A binder for this site has to satisfy a largely polar surface, where serines, threonines, charged side chains and exposed backbone all need partners to replace water, while also covering a few hydrophobic patches. The target is a CamS sex pheromone family protein from Lactobacillales. Nothing here has been measured, so all structures and effects on binding are model predictions.

Target sequence: MKKRKQVITGLALSMLCLLSACQSASLSKSVAGQSQTTNESNSKMKTNKSTLSASYYPAALSDGKYPLSESRGMLASRTTQANIENLERGLYELMKNTYSSEQYTLREGTLLSEDTLSKWLKPKSEENPEGLNPEASNAKERNQFKPRPLNSILEYNLLQKDNDQYQLKAITIALAMNCEDTFRSDGKEEKVAISREDALQSGKSLAEEVVKRIRQQEEYKKVPVQIALFYNRKSDSMAGGNFMAESVANAGNSLGNWVDYNRQSIVYGVDTPPKEEDNASFTRFRSEIESFFPQLSGLVGVGLYDNKRLIGIDFTINVPFAGYTENIALVQHTIASLEAIYPKDLQMSIKVKSAGHLAATISRGAGQGQFQYVVY

The starting design is a 72-residue minibinder with two helices: LKRKDYNLKLSEEQLEDYLREVTQLFIDNLTYLFTRNPEGFDDDEEYVLDQIIRNYRNQVELLTAIYEQGKQ

Co-folded model of the target and the binder:
């Protein structure tokens, strides 16, 4: 087998000692979600007392506590924060398009345990027949190398009240597909691209297998399964990936027709936007902020596009040690600038940071018209 | 890291914020991986470890390249 297990155990102890300042960060044990294994609990679920708005699901609770997600717990080690954020937010929106937040309650996924996901995400082999990734390659030549297409899986459950008890009504699963892998030969590394088209085709094939496995459990034979396919962004980007397609397997059926998406996220000044005019809008906005704090302002913007149309922007503004009243003035100036430069129906999120601390937030949902804000 | 001409200026404060964030994620991911595997790794856990390291390296190199090209 190998001697690495003894060395790695020693490294883990040393790493934990070096990370003592992070012990209060609710280490992986608190994130493990080991308490969520029984399906009898879905009929005994309670909901939050209230929701934020009709745009958000009520949350399902178990014994008055929010259950941890085992599938989300595994995402952090497998991809970038930007990919995770786009995956989670994007899946939430796709879920709402199929299962209204006014009619359903959201529960963290309970079907796919961490143990199951560990087996599924590994390559298929005699020792791991449940692997969803292809058998590992022993290729010595680049053109014989088979990259690993599946990165990670995220599960949500949708519940609905039926005869005063909550019932599982749908399972939503994202398959996050790799955009690249690494080929190694003779101590050298080479990045191997996985095209969007190849990731999409692999994703559709894996989606059929996932539905098949879910249907093998009697209690899920007739539960609809929504599958959404996510294309990860390269880790050398400040932006995340986006969904490529989705399908639904209605009760007892295989997956239906795929709905395709043409979405991309771009970092202004780094990536090329679909519309050249959006560079000009960003430059104008940056100038408005820089004129307010000329020597110390920084601005990063990430635009989300659907079929080459801009549908949302996230901004981060860094300012020096600005006082509370200066931050109020900055927020007022920022809102006025955004209203002058960008369409009123554009979804926007702005973080104002000072020395790594959040000084203000500004937001507007798609079609809301008015910005909301908090100055801290 | 691929070399590009960047039209983005990162302030020193933005660079520090981003580097702090990616470094914290790297630490958290290592802590998770080692805590969940106290008896050691096989080849699959080593694959995940390699992903954590590559993601961190790539993000640091990107942020540094953007900052260095945008200085002035």
């Amino acid at each position: 087998m190998k001697k690495r297990k003894q060395v790695i155990t020693g490294l883990a102890l040393s790493m934990l000692c070096l990370l003592s300042a992070c012990q209060s960060a609710s280490l992986s044990k608190s994130v493990a979600g080991q308490s969520q294994t029984t399906n009898e609990s879905n009929s005994k679920m309670k909901t939050n007392k209230s929701t934020l708005s009709a745009s958000y699901y009520p949350a399902a609770l178990s014994d008055g506590k929010y259950p941890l997600s085992e599938s989300r717990g595994m995402l952090a080690s497998r991809t970038t924060q930007a990919n995770i954020e786009n995956l989670e937010r994007g899946l939430y929106e796709l879920m709402k398009n199929t299962y209204s937040s006014e009619q359903y309650t959201l529960r963290e996924g309970t079907l796919l345990s961490e143990d199951t996901l560990s087996k599924w995400l590994k390559p298929k082999s005699e020792e791991n027949p449940e692997g969803l990734n292809p058998e590992a390659s022993n290729a010595k030549e680049r053109n014989q190398f088979k990259p690993r297409p599946l990165n990670s899986i995220l599960e949500y459950n949708l519940l609905q009240k039926d005869n005063d008890q909550y019932q599982l009504k749908a399972i939503t699963i994202a398959l996050a597909m790799n955009c690249e892998d690494t080929f190694r030969s003779d101590g050298k590394e080479e990045k191997v691209a996985i095209s969007r088209e190849d990731a999409l085709q692999s994703g559709k094939s894996l989606a059929e297998e996932v539905v098949k496995r879910i249907r093998q459990q009697e209690e899920y034979k007739k539960v609809p399964v929504q599958i959404a396919l996510f294309y990860n962004r390269k880790s050398d980007s400040m932006a995340g990936g986006n969904f490529m397609a989705e399908s639904v397997a209605n009760a007892g059926n295989s997956l239906g027709n795929w709905v395709d998406y043409n979405r991309q996220s771009i970092v202004y000044g780094v990536d090329t936007p679909p519309k050249e005019e959006d560079n000009a809008s960003f430059t104008r906005f940056r100038s408005e902020i820089e004129s307010f704090f000329p020597q110390l302002s920084g601005l990063v913007g990430v635009g989300l596009y659907d079929n080459k149309r801009l549908i949302g922007i996230d901004f981060t503004i860094n300012v020096p040690f600005a006082g509370y009243t200066e931050n109020i003035a900055l927020v007022q100036h920022t809102i006025a600038s955004l209203e002058a430069i960008y369409p009123k129906d554009l979804q926007m999120s702005i973080k104002v940071k000072s020395a790594g601390h959040l000084a203000a937030t500004i937001s507007r949902g798609a079609g809301q018209g008015q910005f909301q804000y908090v100055v801290y | 890291l691929k070399r590009k001409d960047y039209n983005l200026k990162l302030s020193e404060e933005q660079l520090e914020d981003y580097l702090r964030e990616v470094t914290q994620l790297f630490i958290d991911n290592l802590t998770y991986l080692f805590t969940r595997n106290p008896e050691g790794f096989d080849d699959d856990e080593e694959y995940v470890l390699d992903q954590i390291i590559r993601n961190y390296r790539n993000q640091v190199e990107l942020l540094t390249a953007i900052y260095e090209q945008g200085k002035q």

Each round edits the current lead, meaning the best design so far.

## Round 1: position 59

The edit is glutamine 59 to asparagine, in the binder's second helix, where the glutamine rests against target Thr80. With it in place, the binder is predicted to fall far short of the starting design, so Gln59 stays.

The variant cannot be placed reliably on the target, which leaves no contacts to read. Asparagine keeps the amide but is one methylene shorter, so reach probably matters here.

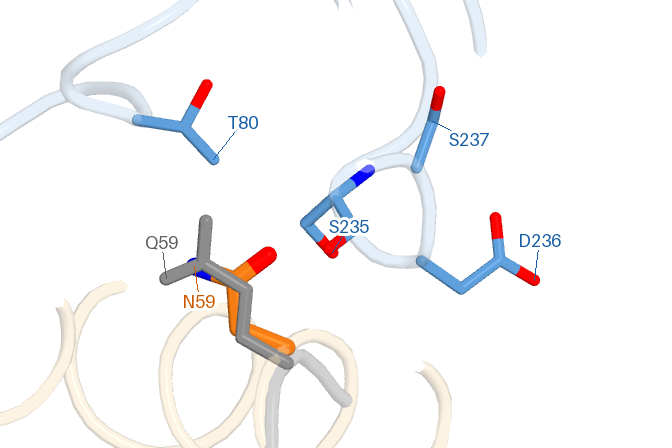
Glutamine 59 to asparagine, overlaid on the earlier pose, with the old side chain gray, the new one orange, and target Thr80, Ser235, Asp236 and Ser237 blue. Here and below, any dashes link polar atoms that lie close in one sampled model; the text goes by what most predictions agree on, which may be fewer bonds.

## Round 2: position 48

Next is valine 48 to glutamine, also in helix 2. The valine only grazes target Ser77 and Arg78. Built from the starting design, this variant is much the stronger binder in the model and becomes the current lead.

Gln48 lies against both residues and hydrogen bonds to Ser77. The pose shifts, and binder Arg54 gains a salt bridge to target Glu189 while binder Glu45 loses one to target Lys122. A long polar side chain likely suits this polar patch better than a short, greasy one.

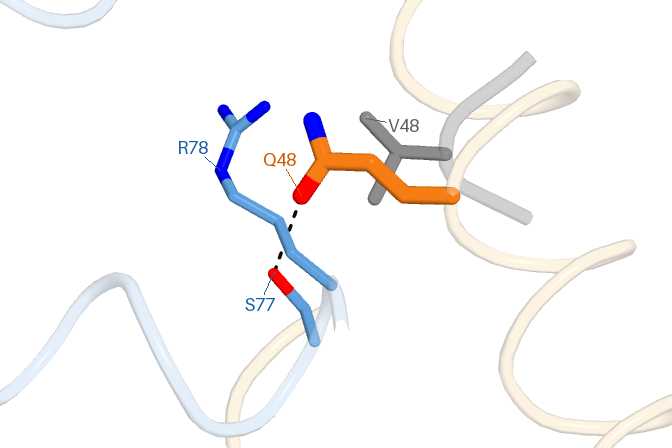
Valine 48 to glutamine, beside target Ser77 and Arg78.

## Round 3: position 63

The edit is leucine 63 to tyrosine, at a helix 2 position that just brushes target Met238. It makes no real difference to predicted binding and is not kept.

The ring makes fuller contact with Met238, but binder Leu8 loses its backbone hydrogen bond to target Gly269. The two effects may cancel.

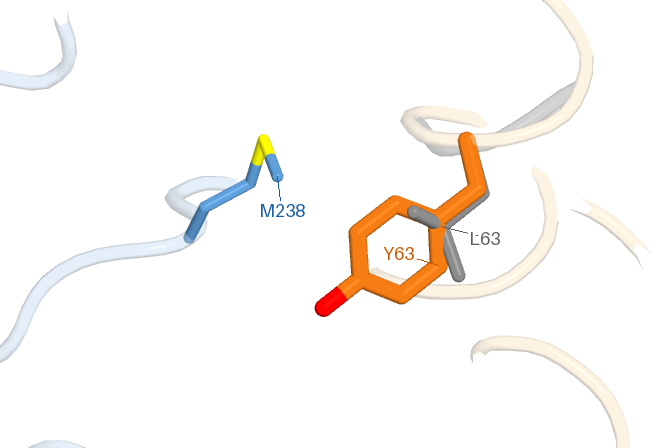
Leucine 63 to tyrosine, beside target Met238.

## Round 4: position 19

In helix 1, leucine 19 to phenylalanine changes a residue with no stable target contact. The result is a large loss of predicted affinity, and Leu19 stays.

Phe19 finds no lasting partner either, yet the pose moves. Binder Leu8 loses its backbone bond to target Gly269 and binder Tyr18 leaves target Met238, although binder Asp44 gains a salt bridge to target Arg78. The ring may disturb the binder's own packing and so displace the interface.

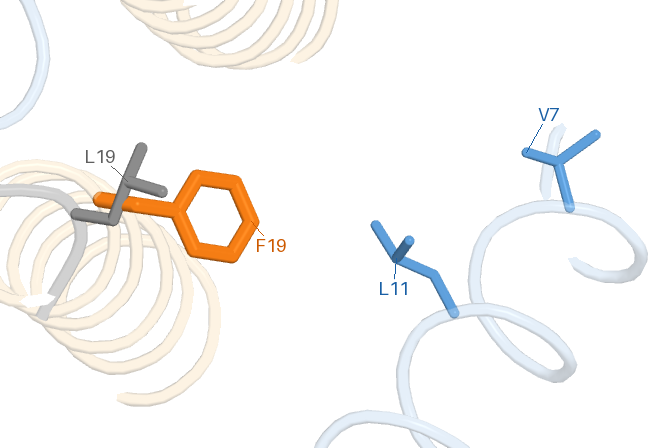
Leucine 19 to phenylalanine, with target Val7 and Leu11.

## Round 5: position 13

Here the edit is glutamate 13 to isoleucine, in helix 1. The glutamate touches target Pro320 and hydrogen bonds to the backbone of target Ala355. With isoleucine in place, the binder is expected to underperform the current lead, so the edit is dropped.

Ile13 still touches Pro320, but its side chain cannot hydrogen bond. Nearby, binder Asp17 trades a salt bridge with target Lys353 for a bond to the backbone of target Gly356. Disrupting this polar network is the likely cost.

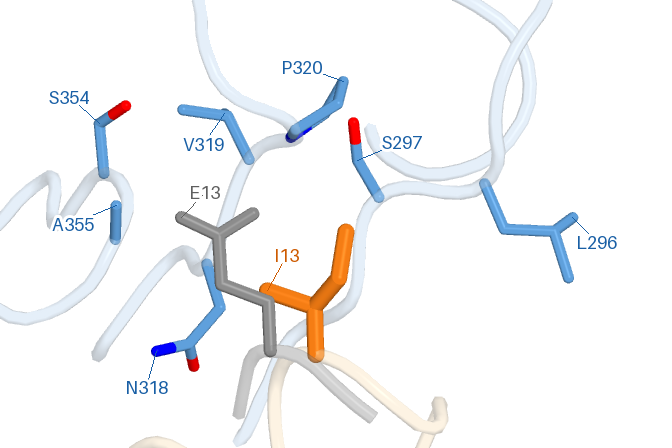
Glutamate 13 to isoleucine, with target residues including Asn318, Pro320 and Ala355.

## Round 6: positions 8 and 50

This round pairs leucine 8 to phenylalanine with aspartate 50 to alanine. Leu8, in the N-terminal loop, contacts target Gly269 and Val270 and shares a backbone hydrogen bond with Gly269. Asp50, in helix 2, forms a salt bridge with target Arg184. Compared with the current lead, the variant is the weaker predicted binder and is set aside.

In a shifted pose, Phe8 sits against target Met238, Val270 and Val300 without the backbone bond, and Ala50 hardly reaches Arg184. Either edit could be responsible, or both.

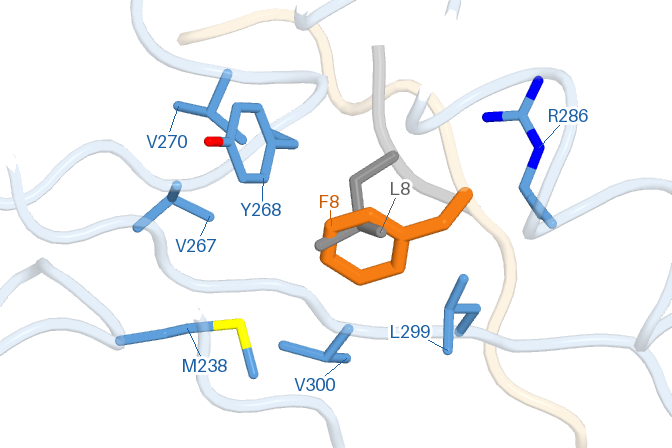
Leucine 8 to phenylalanine, with target residues including Met238, Val270 and Val300.

## Round 7: positions 33 and 38

The edits are leucine 33 to tyrosine, in helix 1, and proline 38 to phenylalanine, in the loop between the helices. Neither original residue holds a target contact. Together the edits make predicted binding far worse, and neither is kept.

The new rings gain no steady contacts, the pose changes, and binder Leu8 loses its bond to target Gly269. Proline restricts the backbone, so replacing it may loosen the turn, but the tyrosine could equally upset the fold.

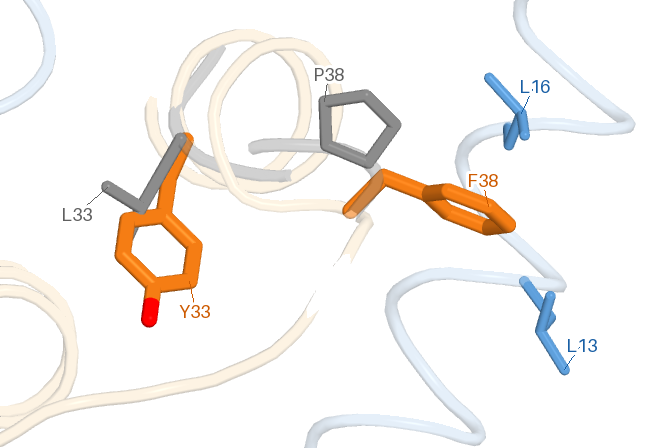
Leucine 33 to tyrosine and proline 38 to phenylalanine, with the old binder overlaid on the new pose, alongside target Leu13 and Leu16.

## Round 8: positions 19 and 55

Leucine 19 to glutamate comes with asparagine 55 to phenylalanine. Leu19 has no regular target partner, whereas Asn55, in helix 2, contacts target Thr80 and Ser235 and hydrogen bonds to the serine. Predicted affinity drops sharply, and the current lead stands.

No trustworthy pose emerges. Phenylalanine cannot replace the amide's hydrogen bond, and glutamate may disrupt internal packing that depends on Leu19, as suspected in round 4. The two effects cannot be separated.

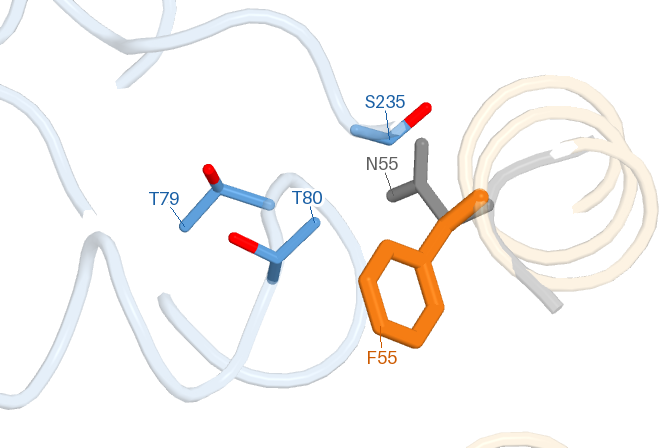
Asparagine 55 to phenylalanine, overlaid on the earlier pose, with target Thr79, Thr80 and Ser235.

## Round 9: positions 35 and 68

This round combines threonine 35 to tyrosine, in helix 1, with glutamate 68 to tyrosine, in helix 2. Thr35 touches target Ala25, and Glu68 has no persistent contact. With both edits in place, the binder appears to match the current lead in predicted affinity, and neither carries forward.

Tyr35 touches target Ser26 instead, while Tyr68 remains unengaged. As the pose adjusts, binder Asp44 pairs with target Arg78 and binder Tyr32 loses its hydrogen bond to target Glu114, plausibly an even trade.

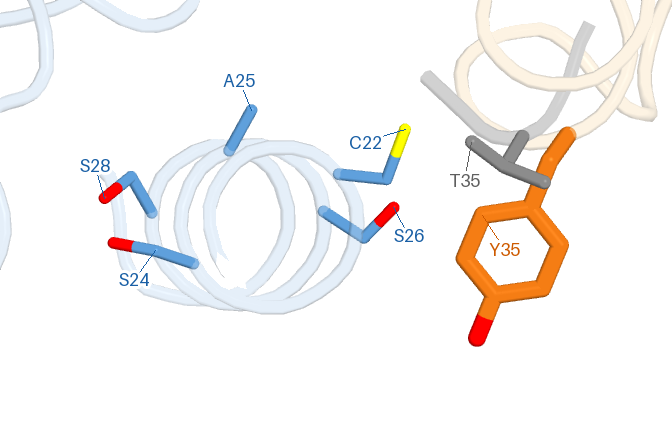
Threonine 35 to tyrosine, with target residues including Ala25 and Ser26.

## Round 10: position 12

The edit is glutamate 12 to glutamine, at a helix 1 position without a steady target partner. The variant is computed to be neither clearly stronger nor weaker than the current lead, so Glu12 stays.

Gln12 is likewise unengaged, which may explain why its charge matters little. The pose does shift, breaking the salt bridge from binder Glu21 to target Lys353 at no evident cost.

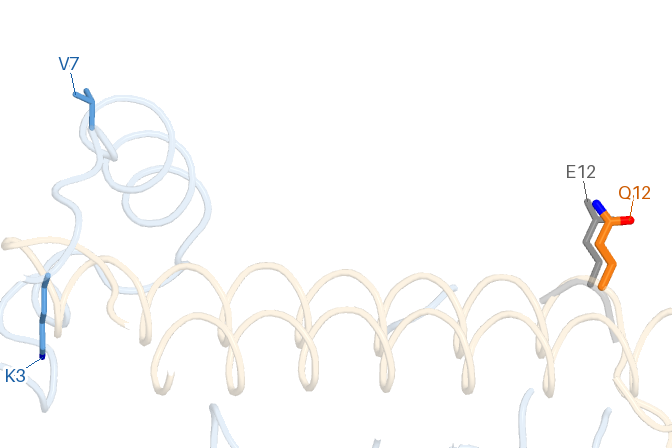
Glutamate 12 to glutamine, with target Lys3 and Val7.

## Round 11: positions 7 and 29

The edits are asparagine 7 to lysine and asparagine 29 to glutamine. Loop residue Asn7 bonds backbone to backbone with target Gly269. Asn29, in helix 1, touches target Ala76 and hydrogen bonds to its backbone. The pair improves predicted binding, and this variant becomes the current lead.

Lys7 keeps the same contacts. Gln29 bonds to the backbones of both Ala76 and Thr79 on the target and lies against Ser77. In the shifted pose, binder Leu8 reaches target Met238, binder Leu25 meets target Thr80, and binder Tyr32 bonds to the backbone of target Met74. In exchange, target Ser77 loses its hydrogen bond with binder Gln48 and its contact with binder Ile52, and binder Asn55 leaves Thr80. The longer amide at 29 is a tempting explanation, but neither edit is tested alone.

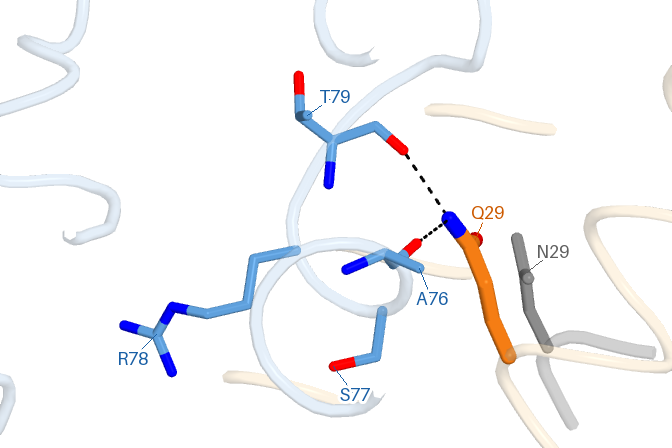
Asparagine 29 to glutamine, with target Ala76, Ser77, Arg78 and Thr79.

## Round 12: positions 50 and 63

Aspartate 50 to tryptophan is combined with leucine 63 to tyrosine. In the current lead, Asp50 pairs with the charge of target Arg184, and Leu63 touches target Met238. The outcome is a gain in predicted affinity, and both edits carry forward.

Trp50 lies against Arg184, and Tyr63 against Met238. Binder Gln59 gains hydrogen bonds to the backbones of target Ser235 and Ser237, and binder Leu62 reaches Met238, while binder Glu13 leaves target Pro320. An indole can interact well with arginine, which may make up for the missing salt bridge. Tyr63 alone is neutral in round 3, which hints at Trp50 or the combination, although the background has since changed.

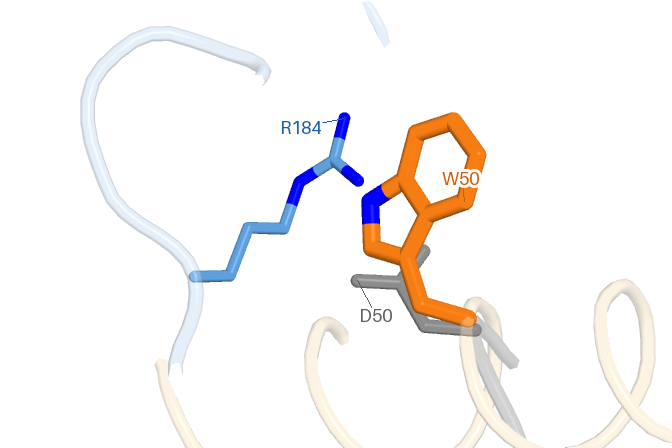
Aspartate 50 to tryptophan, beside target Arg184.

## Round 13: positions 1 and 65

The edits are leucine 1 to methionine and alanine 65 to glutamate. The N-terminal leucine skims target Asp236, and Ala65, in helix 2, has no consistent contact. With these in place, the binder is predicted to roughly match the current lead, so neither is kept.

Met1 settles against Asp236, and Glu65 stays unengaged. Binder Lys4 bonds to the backbone of target Val270, and binder Asp42 pairs with target Lys122. These contacts may be too exposed or mobile to add much.

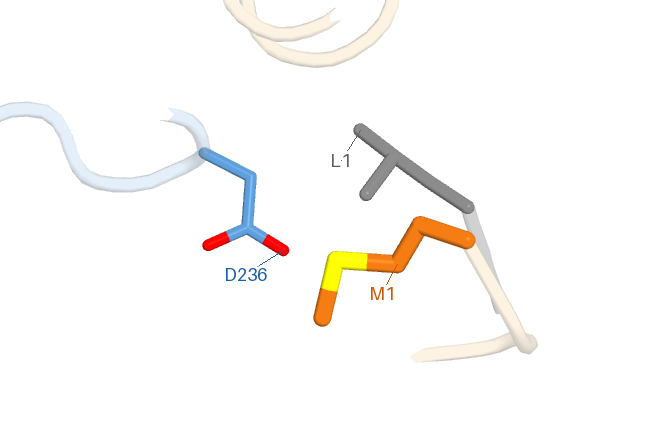
Leucine 1 to methionine, beside target Asp236.

## What the predictions favor

The best design overall comes from round 12: LKRKDYKLKLSEEQLEDYLREVTQLFIDQLTYLFTRNPEGFDDDEEYQLWQIIRNYRNQVELYTAIYEQGKQ

It carries Lys7, Gln29, Gln48, Trp50 and Tyr63. Its interface is modelled with confidence, and it is predicted to bind far better than the start.

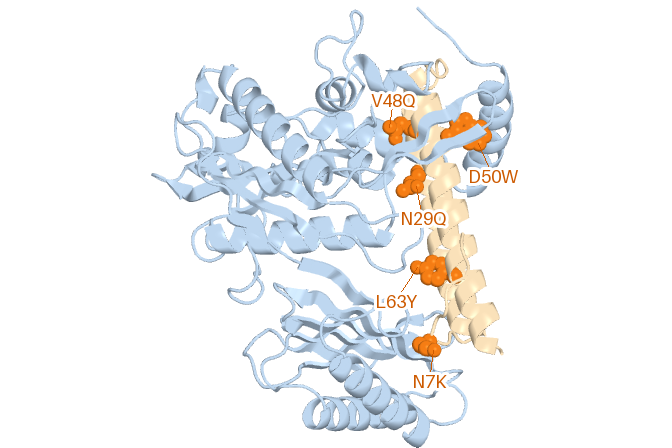
The final complex, with the target pale blue, the binder pale orange, and side chains that differ from the start as orange spheres.

Along target Ala76 to Thr80, the predictions favor long, neutral polar side chains. Glutamine at binder positions 48 and 59 has the clearest support, from single edits, while Gln29 is supported only as part of a pair. They also favor keeping hydrogen bonds to the target backbone, from binder Glu13 to Ala355 and from the main chain of binder residues 7 and 8 to Gly269.

Hydrophobic side chains suit target Met238, which binder Leu8, Tyr18, Leu62, Tyr63 and Ile66 cover in the final model. Opposite target Arg184, binder position 50 need not be acidic, since tryptophan is favored there alongside Tyr63.

The predictions argue against shortening Gln59, making position 13 hydrophobic and, less certainly, putting a ring in place of Leu8 or Asn55. They also favor leaving binder Leu19 and the Leu33 and Pro38 pair alone, because residues with no steady target contact may still hold the interface in shape.